# Variants of an antibody Fv designed against ErpA

The target was the putative iron-sulfur cluster insertion protein ErpA from Cupriavidus metallidurans: MNAVAEAPATEDVPAPFVFTDSAADKVKQLIEEEGNAELKLRVFVQGGGCSGFQYGFTFDEDVNEDDTTMVKNGVTLLIDSMSYQYLVGAEIDYKEDINGAQFVIKNPNASTTCGCGSSFSV

The starting binder was an antibody Fv: VH: QITLKESGPTLVKPTQTLTLTCTFSGFSSSSEIGQASWIRQPPGKALEWLASIDPLGIKYNNPSLKSRLTVTKDTSKNQVVLTMTNMDPVDTATYYCARANYKGASALVMDVWGQGTLVTVSS VL: DIQMTQSPSSLSTSVGDRVTITCRASQGIDNYLAWYQQKPGKAPKLLIYAASTLQSGVASRFSGSGSGTDFTFTISSLQPEDVATYFCQQYYSYPVTFGQGTKLEIK

Predicted starting complex, target first:
């Protein structure tokens, strides 16, 4: 899918979290290395870190009733209901260049981002 | 049943680098490793979180330790390694590795702990 | 960092007694609070998370309550095997931090 999901003209249901092809492919590789096809990527937000909020990531076999889910390239992404508001419209990408490889998060809800890239403020 | 075991030196001289290894065993799926953390407890004092590494390889360090910490993992060996530079006698503590798994409790709560290893830092 | 203050620092009581331990956070942490038991010479064991949710396999005499800044851990009827140090942990924000612990002994 190359089109950006357009939030309907509503204030209540913004665009969902975006999981690029590059990020999904890398996560799929990591899940395969773990040897468990039931794994999904859970993304969550908590307070703390250098900018006041920090992203968290874990593999999870289970889907909770209040999770937002999406599937990309055979990888399922999960976001709990509390974290959703901080992640709506954000993008997780995986970038490789001559300097290395890393996951990169672009979050339109963030007013600042820590230099480490894993923290933000609202 | 997953178990964790810390290994490494028990005596370190000041200024030396400490390297501790946490070996995971007894799991039926590698997903049970989850987010690995290192926590220490000086004699008679509170537990202090040191560092964590998550399933994506993203690392988290306690800012109070000013980048003295490096955490890495080797999935093929089921190991997580802590490196702590410039050791000082105040760093004498029992060092634990622990796992946080989102299933059941929370991804930020340590539901399985190693038995710990006492590291003494003295001349 | 969020500081966790436990009280009392030690407690000596009799088998069958009700035990109450408190934990106060230096700022609001909603219900992101866990309780651990650490028996002498052993690793910590998770008892309670989300302030009041009992971990699977943990005896029902253990309970927790509270939200925000003030939290309580209770043993309804103390058993001999409950001799341990108990401590709280906040997981609202990094760095996760622990209380200094409450040493529980039997008279």
């Amino acid at each position: 899918m190359n089109a950006v999901a357009e939030a309907p003209a509503t204030e209540d249901v913004p665009a969902p979290f975006v999981f690029t092809d590059s990020a999904a492919d890398k996560v799929k590789q990591l899940i395969e290395e773990e040897g468990n096809a039931e794994l999904k990527l859970r993304v969550f937000v908590q307070g703390g870190g250098c900018s006041g909020f920090q992203y968290g990531f874990t593999f999870d076999e289970d889907v909770n009733e209040d999770d937002t889910t999406m599937v990309k390239n055979g990888v399922t992404l999960l976001i709990d209901s509390m974290s959703y508001q901080y992640l709506v419209g954000a993008e997780i990408d995986y970038k490789e260049d001559i300097n290395g490889a890393q996951f990169v998060i672009k979050n339109p809800n963030a007013s600042t981002t820590c230099g480490c890239g894993s923290s933000f403020s609202v | 049943q997953i178990t964790l075991k810390e290994s490494g030196p028990t005596l370190v001289k000041p200024t030396q680098t400490l390297t501790l290894t946490c070996t995971f065993s007894g799991f039926s799926s590698s997903s049970e490793i989850g987010q690995a953390s290192w926590i220490r407890q000086p004699p008679g004092k509170a537990l202090e979180w040191l560092a964590s590494i998550d399933p994506l390889g993203i690392k988290y360090n306690n800012p109070s330790l000013k980048s003295r910490l490096t955490v890495t993992k080797d999935t093929s060996k089921n190991q997580v390694v802590l490196t702590m530079t410039n050791m000082d006698p105040v760093d004498t503590a029992t060092y634990y590795c622990a796992r946080a798994n989102y299933k059941g409790a929370s991804a930020l709560v340590m539901d399985v702990w190693g038995q710990g290893t006492l590291v003494t830092v003295s001349s | 960092d969020i500081q966790m203050t436990q009280s009392p620092s030690s407690l000596s009581t009799s088998v069958g007694d009700r035990v109450t331990i408190t934990c106060r956070a230096s700022q609001g942490i909603d219900n992101y609070l866990a309780w651990y038991q650490q028996k002498p010479g052993k690793a910590p064991k998770l008892l309670i998370y989300a302030a009041s949710t009992l971990q699977s396999g943990v005896a029902s005499r253990f309970s927790g309550s509270g939200s925000g800044t003030d939290f309580t851990f209770t043993i309804s009827s103390l058993q001999p095997e409950d001799v341990a140090t108990y401590f709280c942990q906040q997981y609202y924000s990094y760095p996760v931090t622990f209380g200094q612990g409450t040493k529980l002994e039997i008279k």

In the starting model, CDR-H2 lay against the target's strand residues Leu41, Gln54, Phe57, Thr58, Phe59 and Phe103, a largely hydrophobic surface. CDR-H1 met Glu34 on a helix and Leu39 in a loop, CDR-H3 reached Arg42, Phe44 and Gln46, and CDR-L3 touched Gly48 and Gln54.

Binder residues carry H: or L: for the heavy or light chain, and target residues have no prefix. Numbering is sequential along each chain. All structures and binding effects here were computed, not measured. Each round mutated the incumbent, the best design so far, and was compared with it.

## Round 1: H:p.Pro55Phe/H:p.Ile58Leu

The predicted effect of H:p.Pro55Phe/H:p.Ile58Leu, both in CDR-H2, was negative. H:Phe55 kept proline's contacts with Thr58 and Phe59 and added Leu30, Leu41 and Phe57, while H:Leu58 stayed on Phe57. However, the Fv shifted, H:Leu56 lost Leu41, and H:Tyr102 lost Arg42 and Thr58. The ring may have gained its packing at other residues' expense.

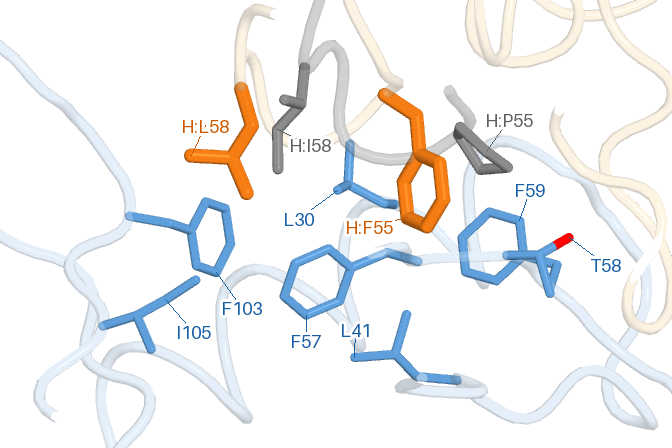
H:p.Pro55Phe/H:p.Ile58Leu, with old side chains in gray, new ones in orange, and target residues including Leu30, Leu41, Phe57 and Phe59 in blue. Dashes in these pictures mark polar contacts in a single prediction; only those that persist from model to model count as bonds in the text.

## Round 2: H:p.Ser30Arg/H:p.Leu56Val

H:p.Ser30Arg/H:p.Leu56Val had a predicted effect that was probably negative. In CDR-H1, H:Ser30 had hydrogen-bonded to the side chain and backbone of Glu34; arginine rested against that residue and bonded to the Glu33 backbone. The shorter H:Val56 kept Phe57, Phe59 and Phe103 but traded Leu41 for Leu30, and the binder moved. Either change could have been costly.

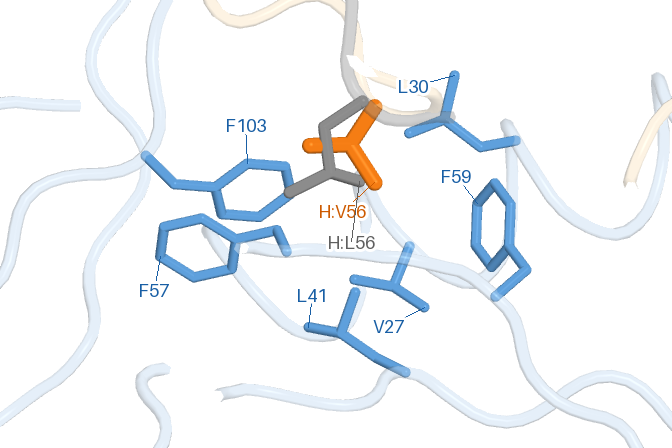
H:p.Leu56Val among target Leu30, Leu41, Phe57, Phe59 and Phe103.

## Round 3: H:p.Leu56Ile/H:p.Tyr60His

For H:p.Leu56Ile/H:p.Tyr60His, the predicted effect was negative. Isoleucine, like valine, exchanged Leu41 for Leu30. H:His60 retained tyrosine's packing against Gln54 and added hydrogen bonds to it and to the Tyr55 backbone, but CDR-H3 lost contacts with Arg42 and Gln46. Branching close to the backbone may suit H:56 poorly, although neither branched replacement was tested alone.

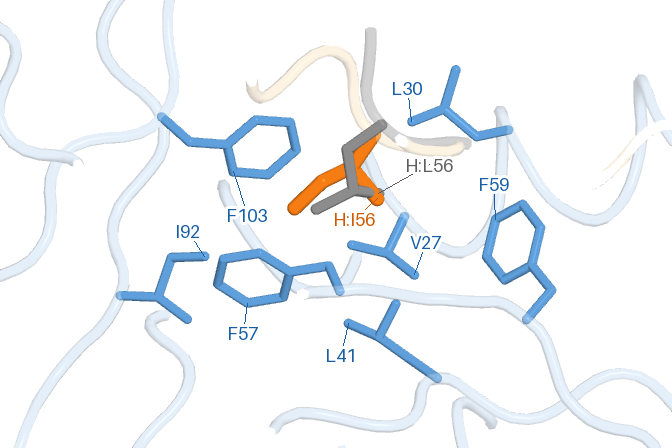
H:p.Leu56Ile with target Leu30, Leu41, Phe57, Phe59 and Phe103.

## Round 4: H:p.Leu56Phe/H:p.Tyr60Gln

A large negative effect was predicted for H:p.Leu56Phe/H:p.Tyr60Gln. H:Leu56 had sat among Leu41, Phe57, Phe59 and Phe103, and H:Tyr60 against Gln54. The variant could not be placed reliably on the target, so crowding by the new ring remained only a possibility.

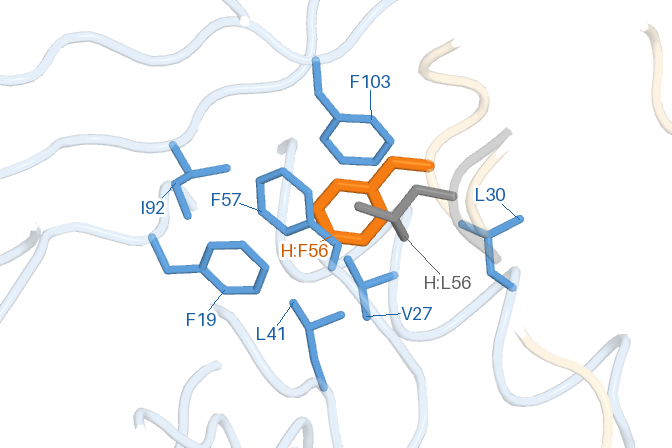
H:p.Leu56Phe with target Val27, Leu30, Leu41, Phe57 and Phe103.

## Round 5: H:p.Lys103Asn

H:p.Lys103Asn had a positive predicted effect, and the variant replaced the starting design as incumbent. This CDR-H3 lysine had only grazed the acidic run of Asp60, Glu61 and Asp62, and asparagine made no lasting contact. The Fv repositioned, with H:Ser29 bonding to Glu61 and L:Tyr92 meeting Gly48. The benefit therefore seemed indirect: a lysine near acidic residues is not necessarily a useful one.

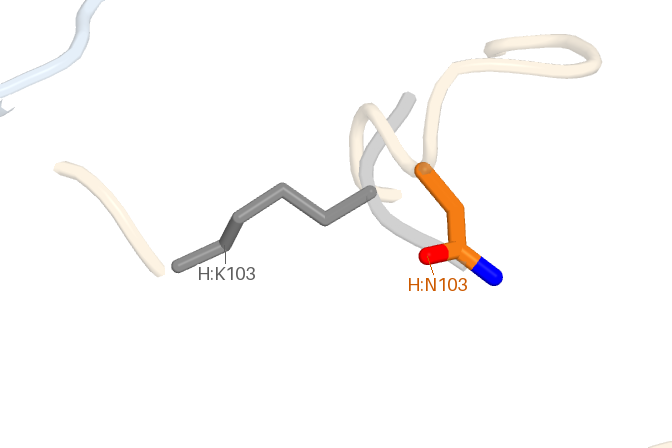
H:p.Lys103Asn, with the old binder laid onto the new pose and no target residue close enough to draw.

## Round 6: H:p.Ala107Gly

The predicted effect of H:p.Ala107Gly was neutral, and the incumbent stayed. In CDR-H3, alanine had brushed Phe44 and Gln46, whereas glycine brushed only Gln46, so the methyl group apparently mattered little. New contacts from H:Lys59 to Ser121 and Val122, and from H:Ala105 to Met82, brought no net gain.

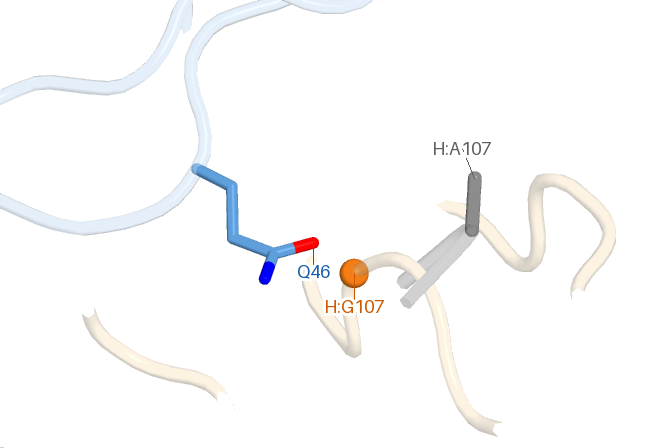
H:p.Ala107Gly near target Gln46, with the old binder overlaid on the new pose.

## Round 7: H:p.Ser106Asn

With H:p.Ser106Asn, the predicted effect was strongly negative. The CDR-H3 serine had made only marginal contact with Gln46, and the variant gave no dependable model of the complex. So faint a contact did not explain so large a loss.

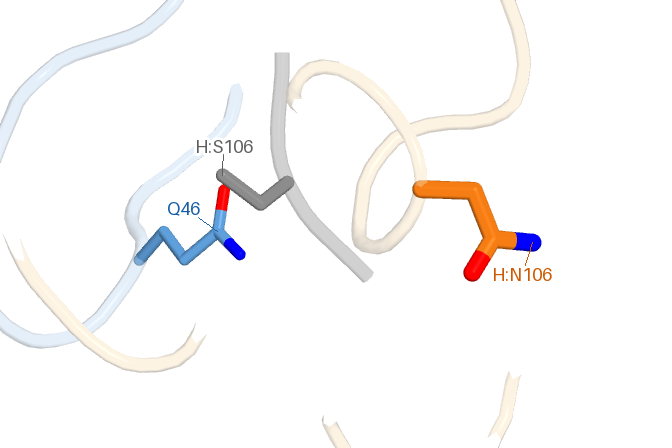
H:p.Ser106Asn beside target Gln46.

## Round 8: H:p.Asp54Phe/H:p.Ile58Met

The CDR-H2 pair H:p.Asp54Phe/H:p.Ile58Met had a large negative predicted effect. H:Asp54 had skimmed Phe57, while H:Ile58 had packed against Phe57 and Phe103. The variant's placement was uncertain. Replacing a small charged residue with a ring could have disturbed the loop, as could replacing a branched side chain with a flexible one.

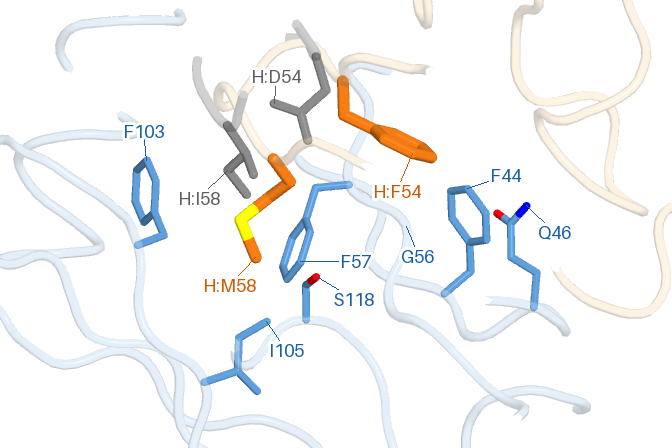
H:p.Asp54Phe/H:p.Ile58Met with target Phe44, Gln46, Phe57 and Phe103.

## Round 9: H:p.Leu108Val

H:p.Leu108Val was strongly negative in its predicted effect. The CDR-H3 leucine had lightly touched Gln46 and Gln54, and with the shorter valine no convincing arrangement on the target emerged. The contacts left the size of the drop unexplained.

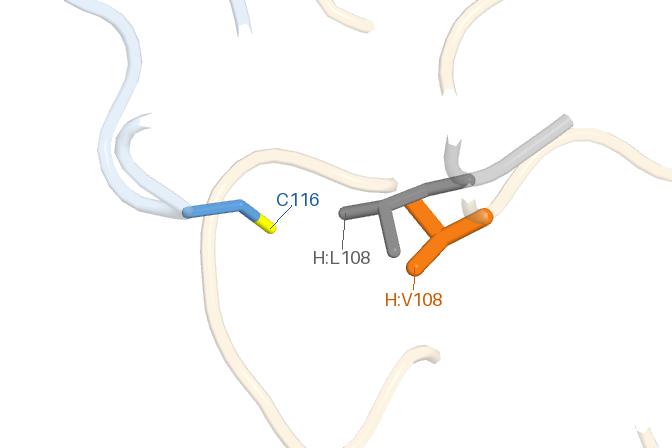
H:p.Leu108Val with target Cys116, the old binder superimposed on the new pose.

## Round 10: H:p.Gly57Asp/H:p.Lys59Asn

The predicted effect of H:p.Gly57Asp/H:p.Lys59Asn was negative by a wide margin. Neither CDR-H2 position had held a steady contact, and afterwards H:Asn59 merely grazed Ser118. The binder shifted, gaining CDR-H1 bonds to Glu34 and Glu61 but losing the packing of H:Leu56 with Phe59, H:Tyr102 with Phe44 and L:Tyr92 with Gly48. Glycine permits backbone shapes that other residues resist, so its removal may have strained the loop.

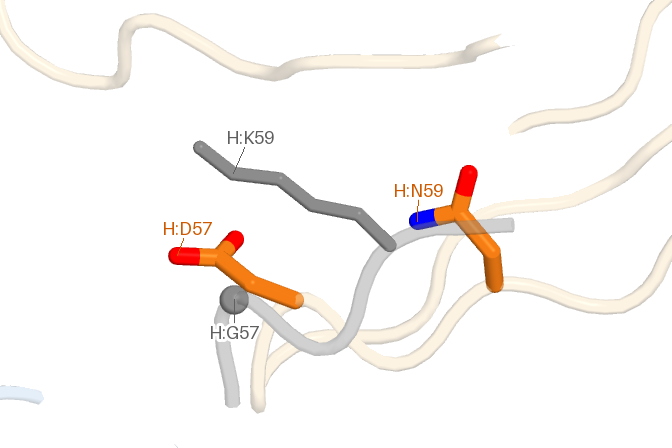
H:p.Gly57Asp/H:p.Lys59Asn, with no target residue near enough to draw.

## Round 11: H:p.Pro55Val/H:p.Lys59Asn

A positive effect was predicted for H:p.Pro55Val/H:p.Lys59Asn, and both mutations joined H:Asn103 in the incumbent. H:Val55 kept Thr58 and Phe59 and also reached Phe57, although H:Leu56 lost Phe59. Neither lysine nor asparagine at H:59 engaged the target steadily. A compact hydrophobic side chain against the Phe57 ring was a plausible source of the gain, but this round did not separate the mutations.

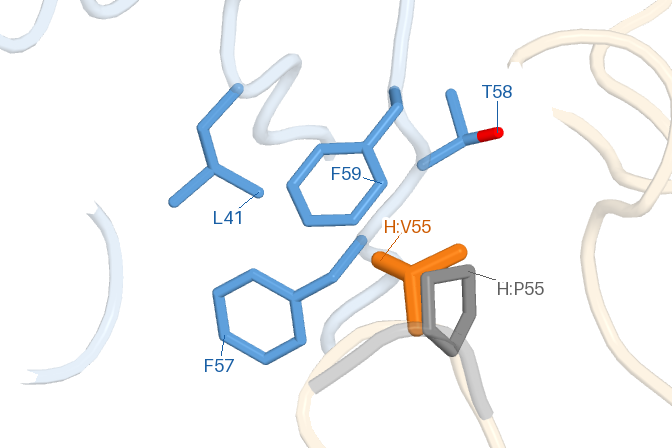
H:p.Pro55Val with target Leu41, Phe57, Thr58 and Phe59.

## Round 12: H:p.Leu56Trp

H:p.Leu56Trp produced a strongly negative predicted effect. Leucine had fitted against Leu41, Phe57 and Phe103, whereas the tryptophan variant had no trustworthy placement. Together with round 4, this suggested that the hydrophobic pocket could not comfortably take an aromatic side chain from this position.

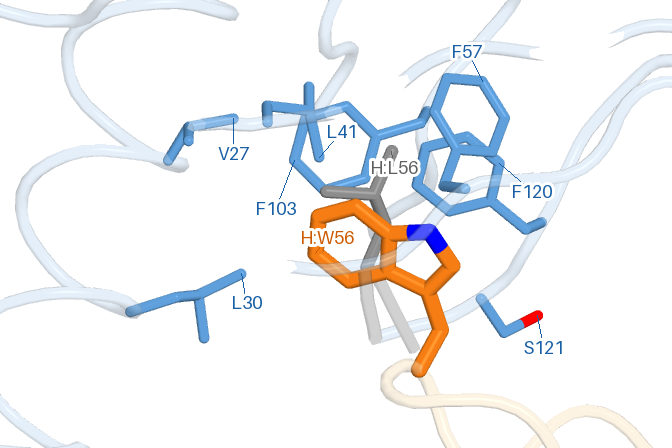
H:p.Leu56Trp with target Val27, Leu30, Leu41, Phe57 and Phe103.

## Round 13: H:p.Ser106Gly

For H:p.Ser106Gly, a negative effect was predicted. In this incumbent H:Ser106 hydrogen-bonded to Asp80; glycine, lacking the hydroxyl, only skimmed Gln46. The Fv moved, and despite new contacts with Ile105, Phe44 and Ser119, L:Ser93 lost Gly48 and Gly49 and H:Tyr60 lost Ser118. Since asparagine had also fared poorly, serine may offer a useful balance of small size and polarity.

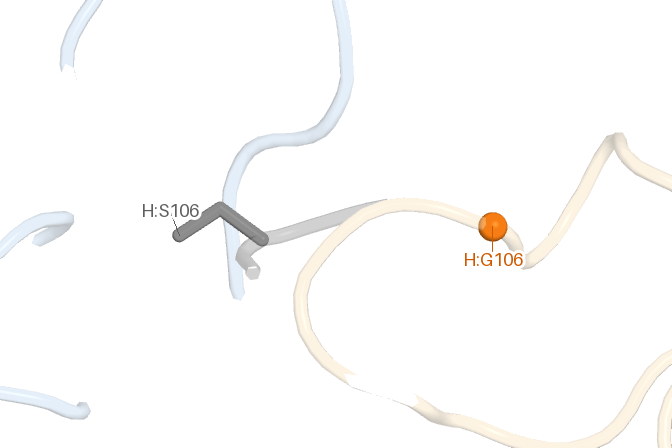
H:p.Ser106Gly, with the old binder overlaid on the new pose and no target residue within drawing range.

## Round 14: H:p.Val55Pro

The reversion H:p.Val55Pro had a negative predicted effect. Proline held Thr58 and Phe59 but gave up Phe57, and CDR-L3 lost packing against Gly48 and Gly49, though H:Leu56 regained Phe59. Because H:Asn59 stayed in place, this round isolated valine as a contributor to the gain in round 11.

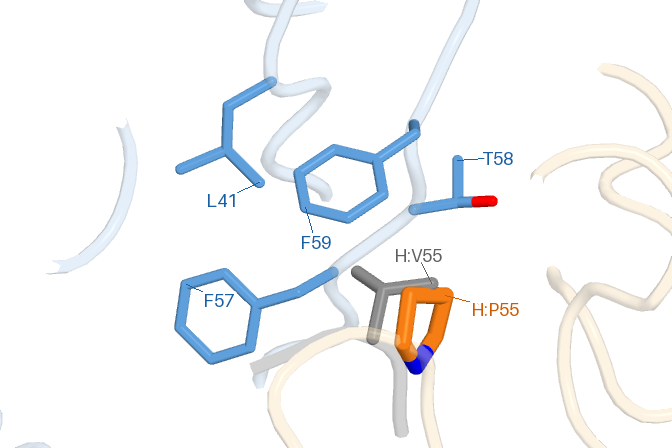
H:p.Val55Pro beside target Leu41, Phe57, Thr58 and Phe59.

## Round 15: H:p.Ala107Gly/L:p.Val96Trp

The predicted effect of H:p.Ala107Gly/L:p.Val96Trp was positive, and both were carried forward. H:Gly107 lost alanine's faint contact with Phe44 and still brushed Gln46. In CDR-L3, L:Val96 had made no steady contact, while L:Trp96 just reached Gln46. These small changes did not explain the gain. Glycine alone had been neutral in an earlier incumbent, which pointed to the tryptophan or to the combination.

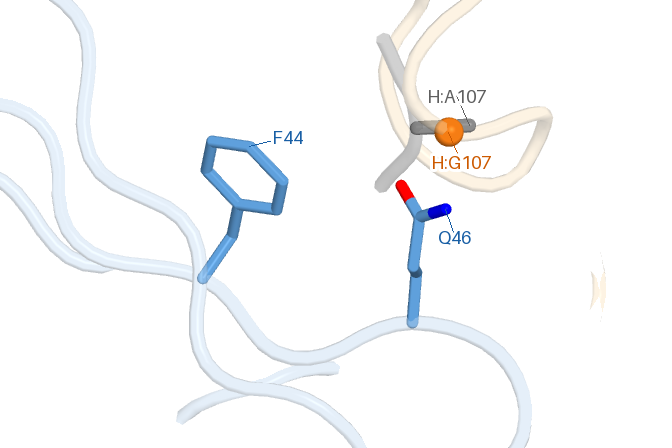
H:p.Ala107Gly with target Phe44 and Gln46.

## Round 16: H:p.Ser29Lys/H:p.Tyr102Ile

H:p.Ser29Lys/H:p.Tyr102Ile gave a negative predicted effect. H:Lys29 formed a salt bridge with Glu61 in place of serine's hydrogen bonds to Asn36 and Glu61. H:Ile102 kept Arg42 and Phe44 but lost tyrosine's contact with Thr58 and its hydrogen bond to Asp80. Light-chain contacts with Gly47 and Gly48 also fell away. The new charge pair and gains elsewhere apparently did not offset these losses.

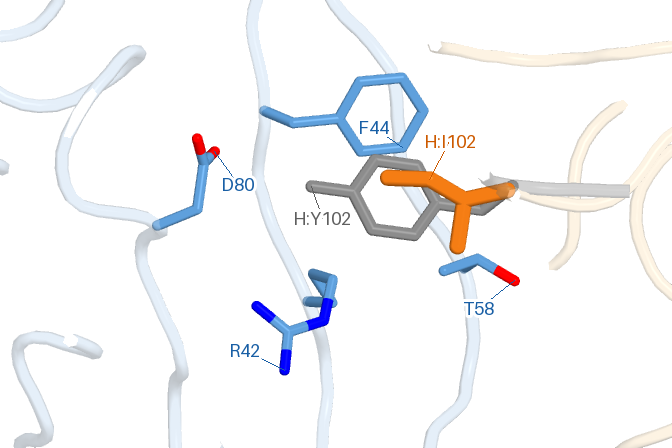
H:p.Tyr102Ile with target Arg42, Phe44, Thr58 and Asp80.

## Round 17: H:p.Asn59Lys/H:p.Leu108Val

Together, H:p.Asn59Lys/H:p.Leu108Val had a neutral predicted effect, and neither was kept. H:59 remained without a steady partner. H:Val108 lost leucine's packing against Gln46 but preserved both the backbone hydrogen bond to it and the Phe44 contact. The contrast with round 9 suggested that tolerance of valine depended on the surrounding sequence, which now included H:Val55, H:Gly107 and L:Trp96.

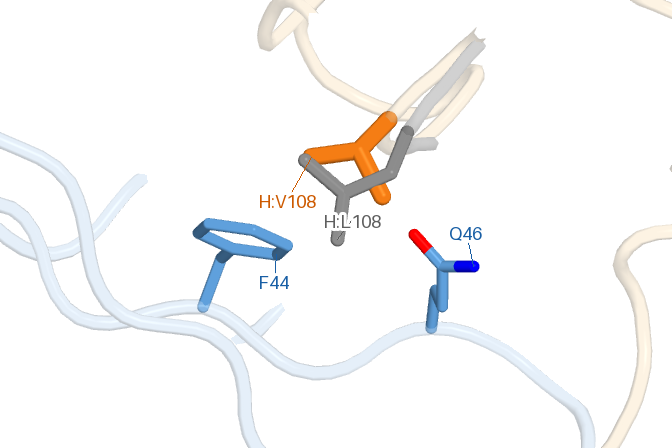
H:p.Leu108Val beside target Phe44 and Gln46.

## Round 18: H:p.Ser31Asn/H:p.Ala105Leu

A slightly negative effect was predicted for H:p.Ser31Asn/H:p.Ala105Leu. H:Asn31 leaned on Leu39 where serine had bonded to Glu61, and H:Ser29 lost its bonds to Asn36 and Glu61. In CDR-H3, H:Leu105 packed against Met82, which alanine had scarcely reached. The weakened polar network may have narrowly outweighed the added hydrophobic contact.

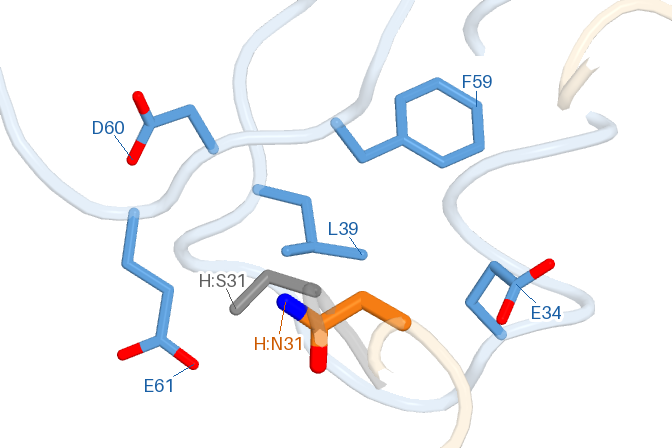
H:p.Ser31Asn with target Glu34, Leu39, Phe59, Asp60 and Glu61.

## Round 19: H:p.Val55Pro/L:p.Tyr92Trp

The predicted effect of H:p.Val55Pro/L:p.Tyr92Trp was slightly negative. Proline again gave up Phe57. L:Trp92 lay against Gly47 and Gly48 as tyrosine had, but its backbone hydrogen bond moved from Gly48 to Gly47, and L:Tyr32 lost its packing against Gly47. The result was consistent with proline's cost in round 14, leaving tryptophan's own effect unresolved.

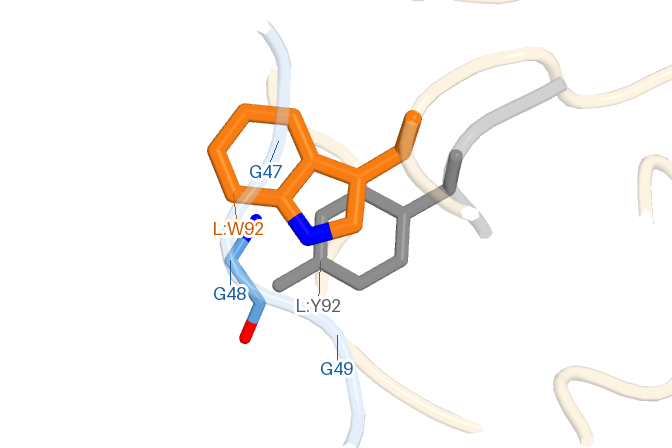
L:p.Tyr92Trp with target Gly47, Gly48 and Gly49.

## The best design and what ErpA wants from a binder

The best design was the incumbent from round 15, carrying H:p.Pro55Val/H:p.Lys59Asn/H:p.Lys103Asn/H:p.Ala107Gly/L:p.Val96Trp. Relative to the start, the predicted effect was strongly positive, and the interface was modelled with confidence.

Its sequence was: VH: QITLKESGPTLVKPTQTLTLTCTFSGFSSSSEIGQASWIRQPPGKALEWLASIDVLGINYNNPSLKSRLTVTKDTSKNQVVLTMTNMDPVDTATYYCARANYNGASGLVMDVWGQGTLVTVSS VL: DIQMTQSPSSLSTSVGDRVTITCRASQGIDNYLAWYQQKPGKAPKLLIYAASTLQSGVASRFSGSGSGTDFTFTISSLQPEDVATYFCQQYYSYPWTFGQGTKLEIK

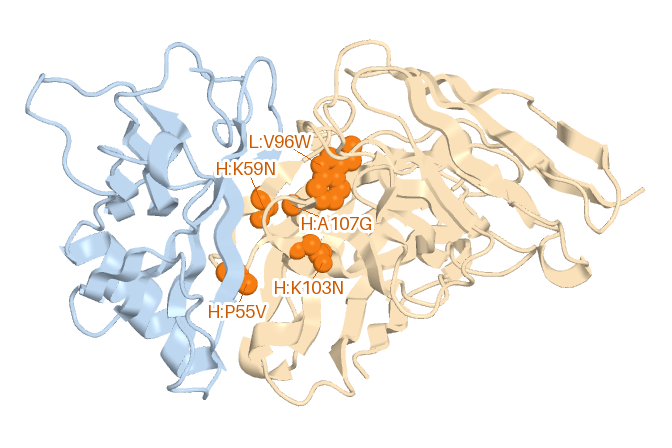
The whole final complex, with the target in pale blue, the binder in pale orange, and side chains that differ from the start as orange spheres.

The predictions favored medium-sized aliphatic side chains in CDR-H2, gathered around Phe57. H:Val55 also covered Thr58 and Phe59, H:Leu56 reached Leu41 and Phe103, and H:Ile58 met Phe103. Beside this core, the preferred design used hydroxyl-bearing residues: H:Ser29 and H:Ser31 bonded to Glu61, and H:Tyr102 bonded to Asp80 while packing against Arg42, Phe44 and Thr58. H:Leu108 supplied a hydrophobic partner for Phe44 and a backbone bond to Gln46. L:Tyr32, L:Tyr92 and L:Ser93 held the stretch from Gly47 to Gly49 through close packing and bonds to its backbone, as suits a segment without side chains.

At the margins, the predictions favored asparagine over lysine at H:103, serine over asparagine or glycine at H:106, and H:Gly107 paired with L:Trp96. They argued against proline at H:55 and tryptophan at H:56, and tolerated valine at H:108 in only one of two backgrounds. Phenylalanine at H:54, H:55 or H:56, valine or isoleucine at H:56, and aspartate at H:57 all appeared in disfavored pairs, so the case against each was less certain. Overall, the predictions favored a close aliphatic fit with the surrounding hydrogen bonds preserved over extra bulk on the hydrophobic surface.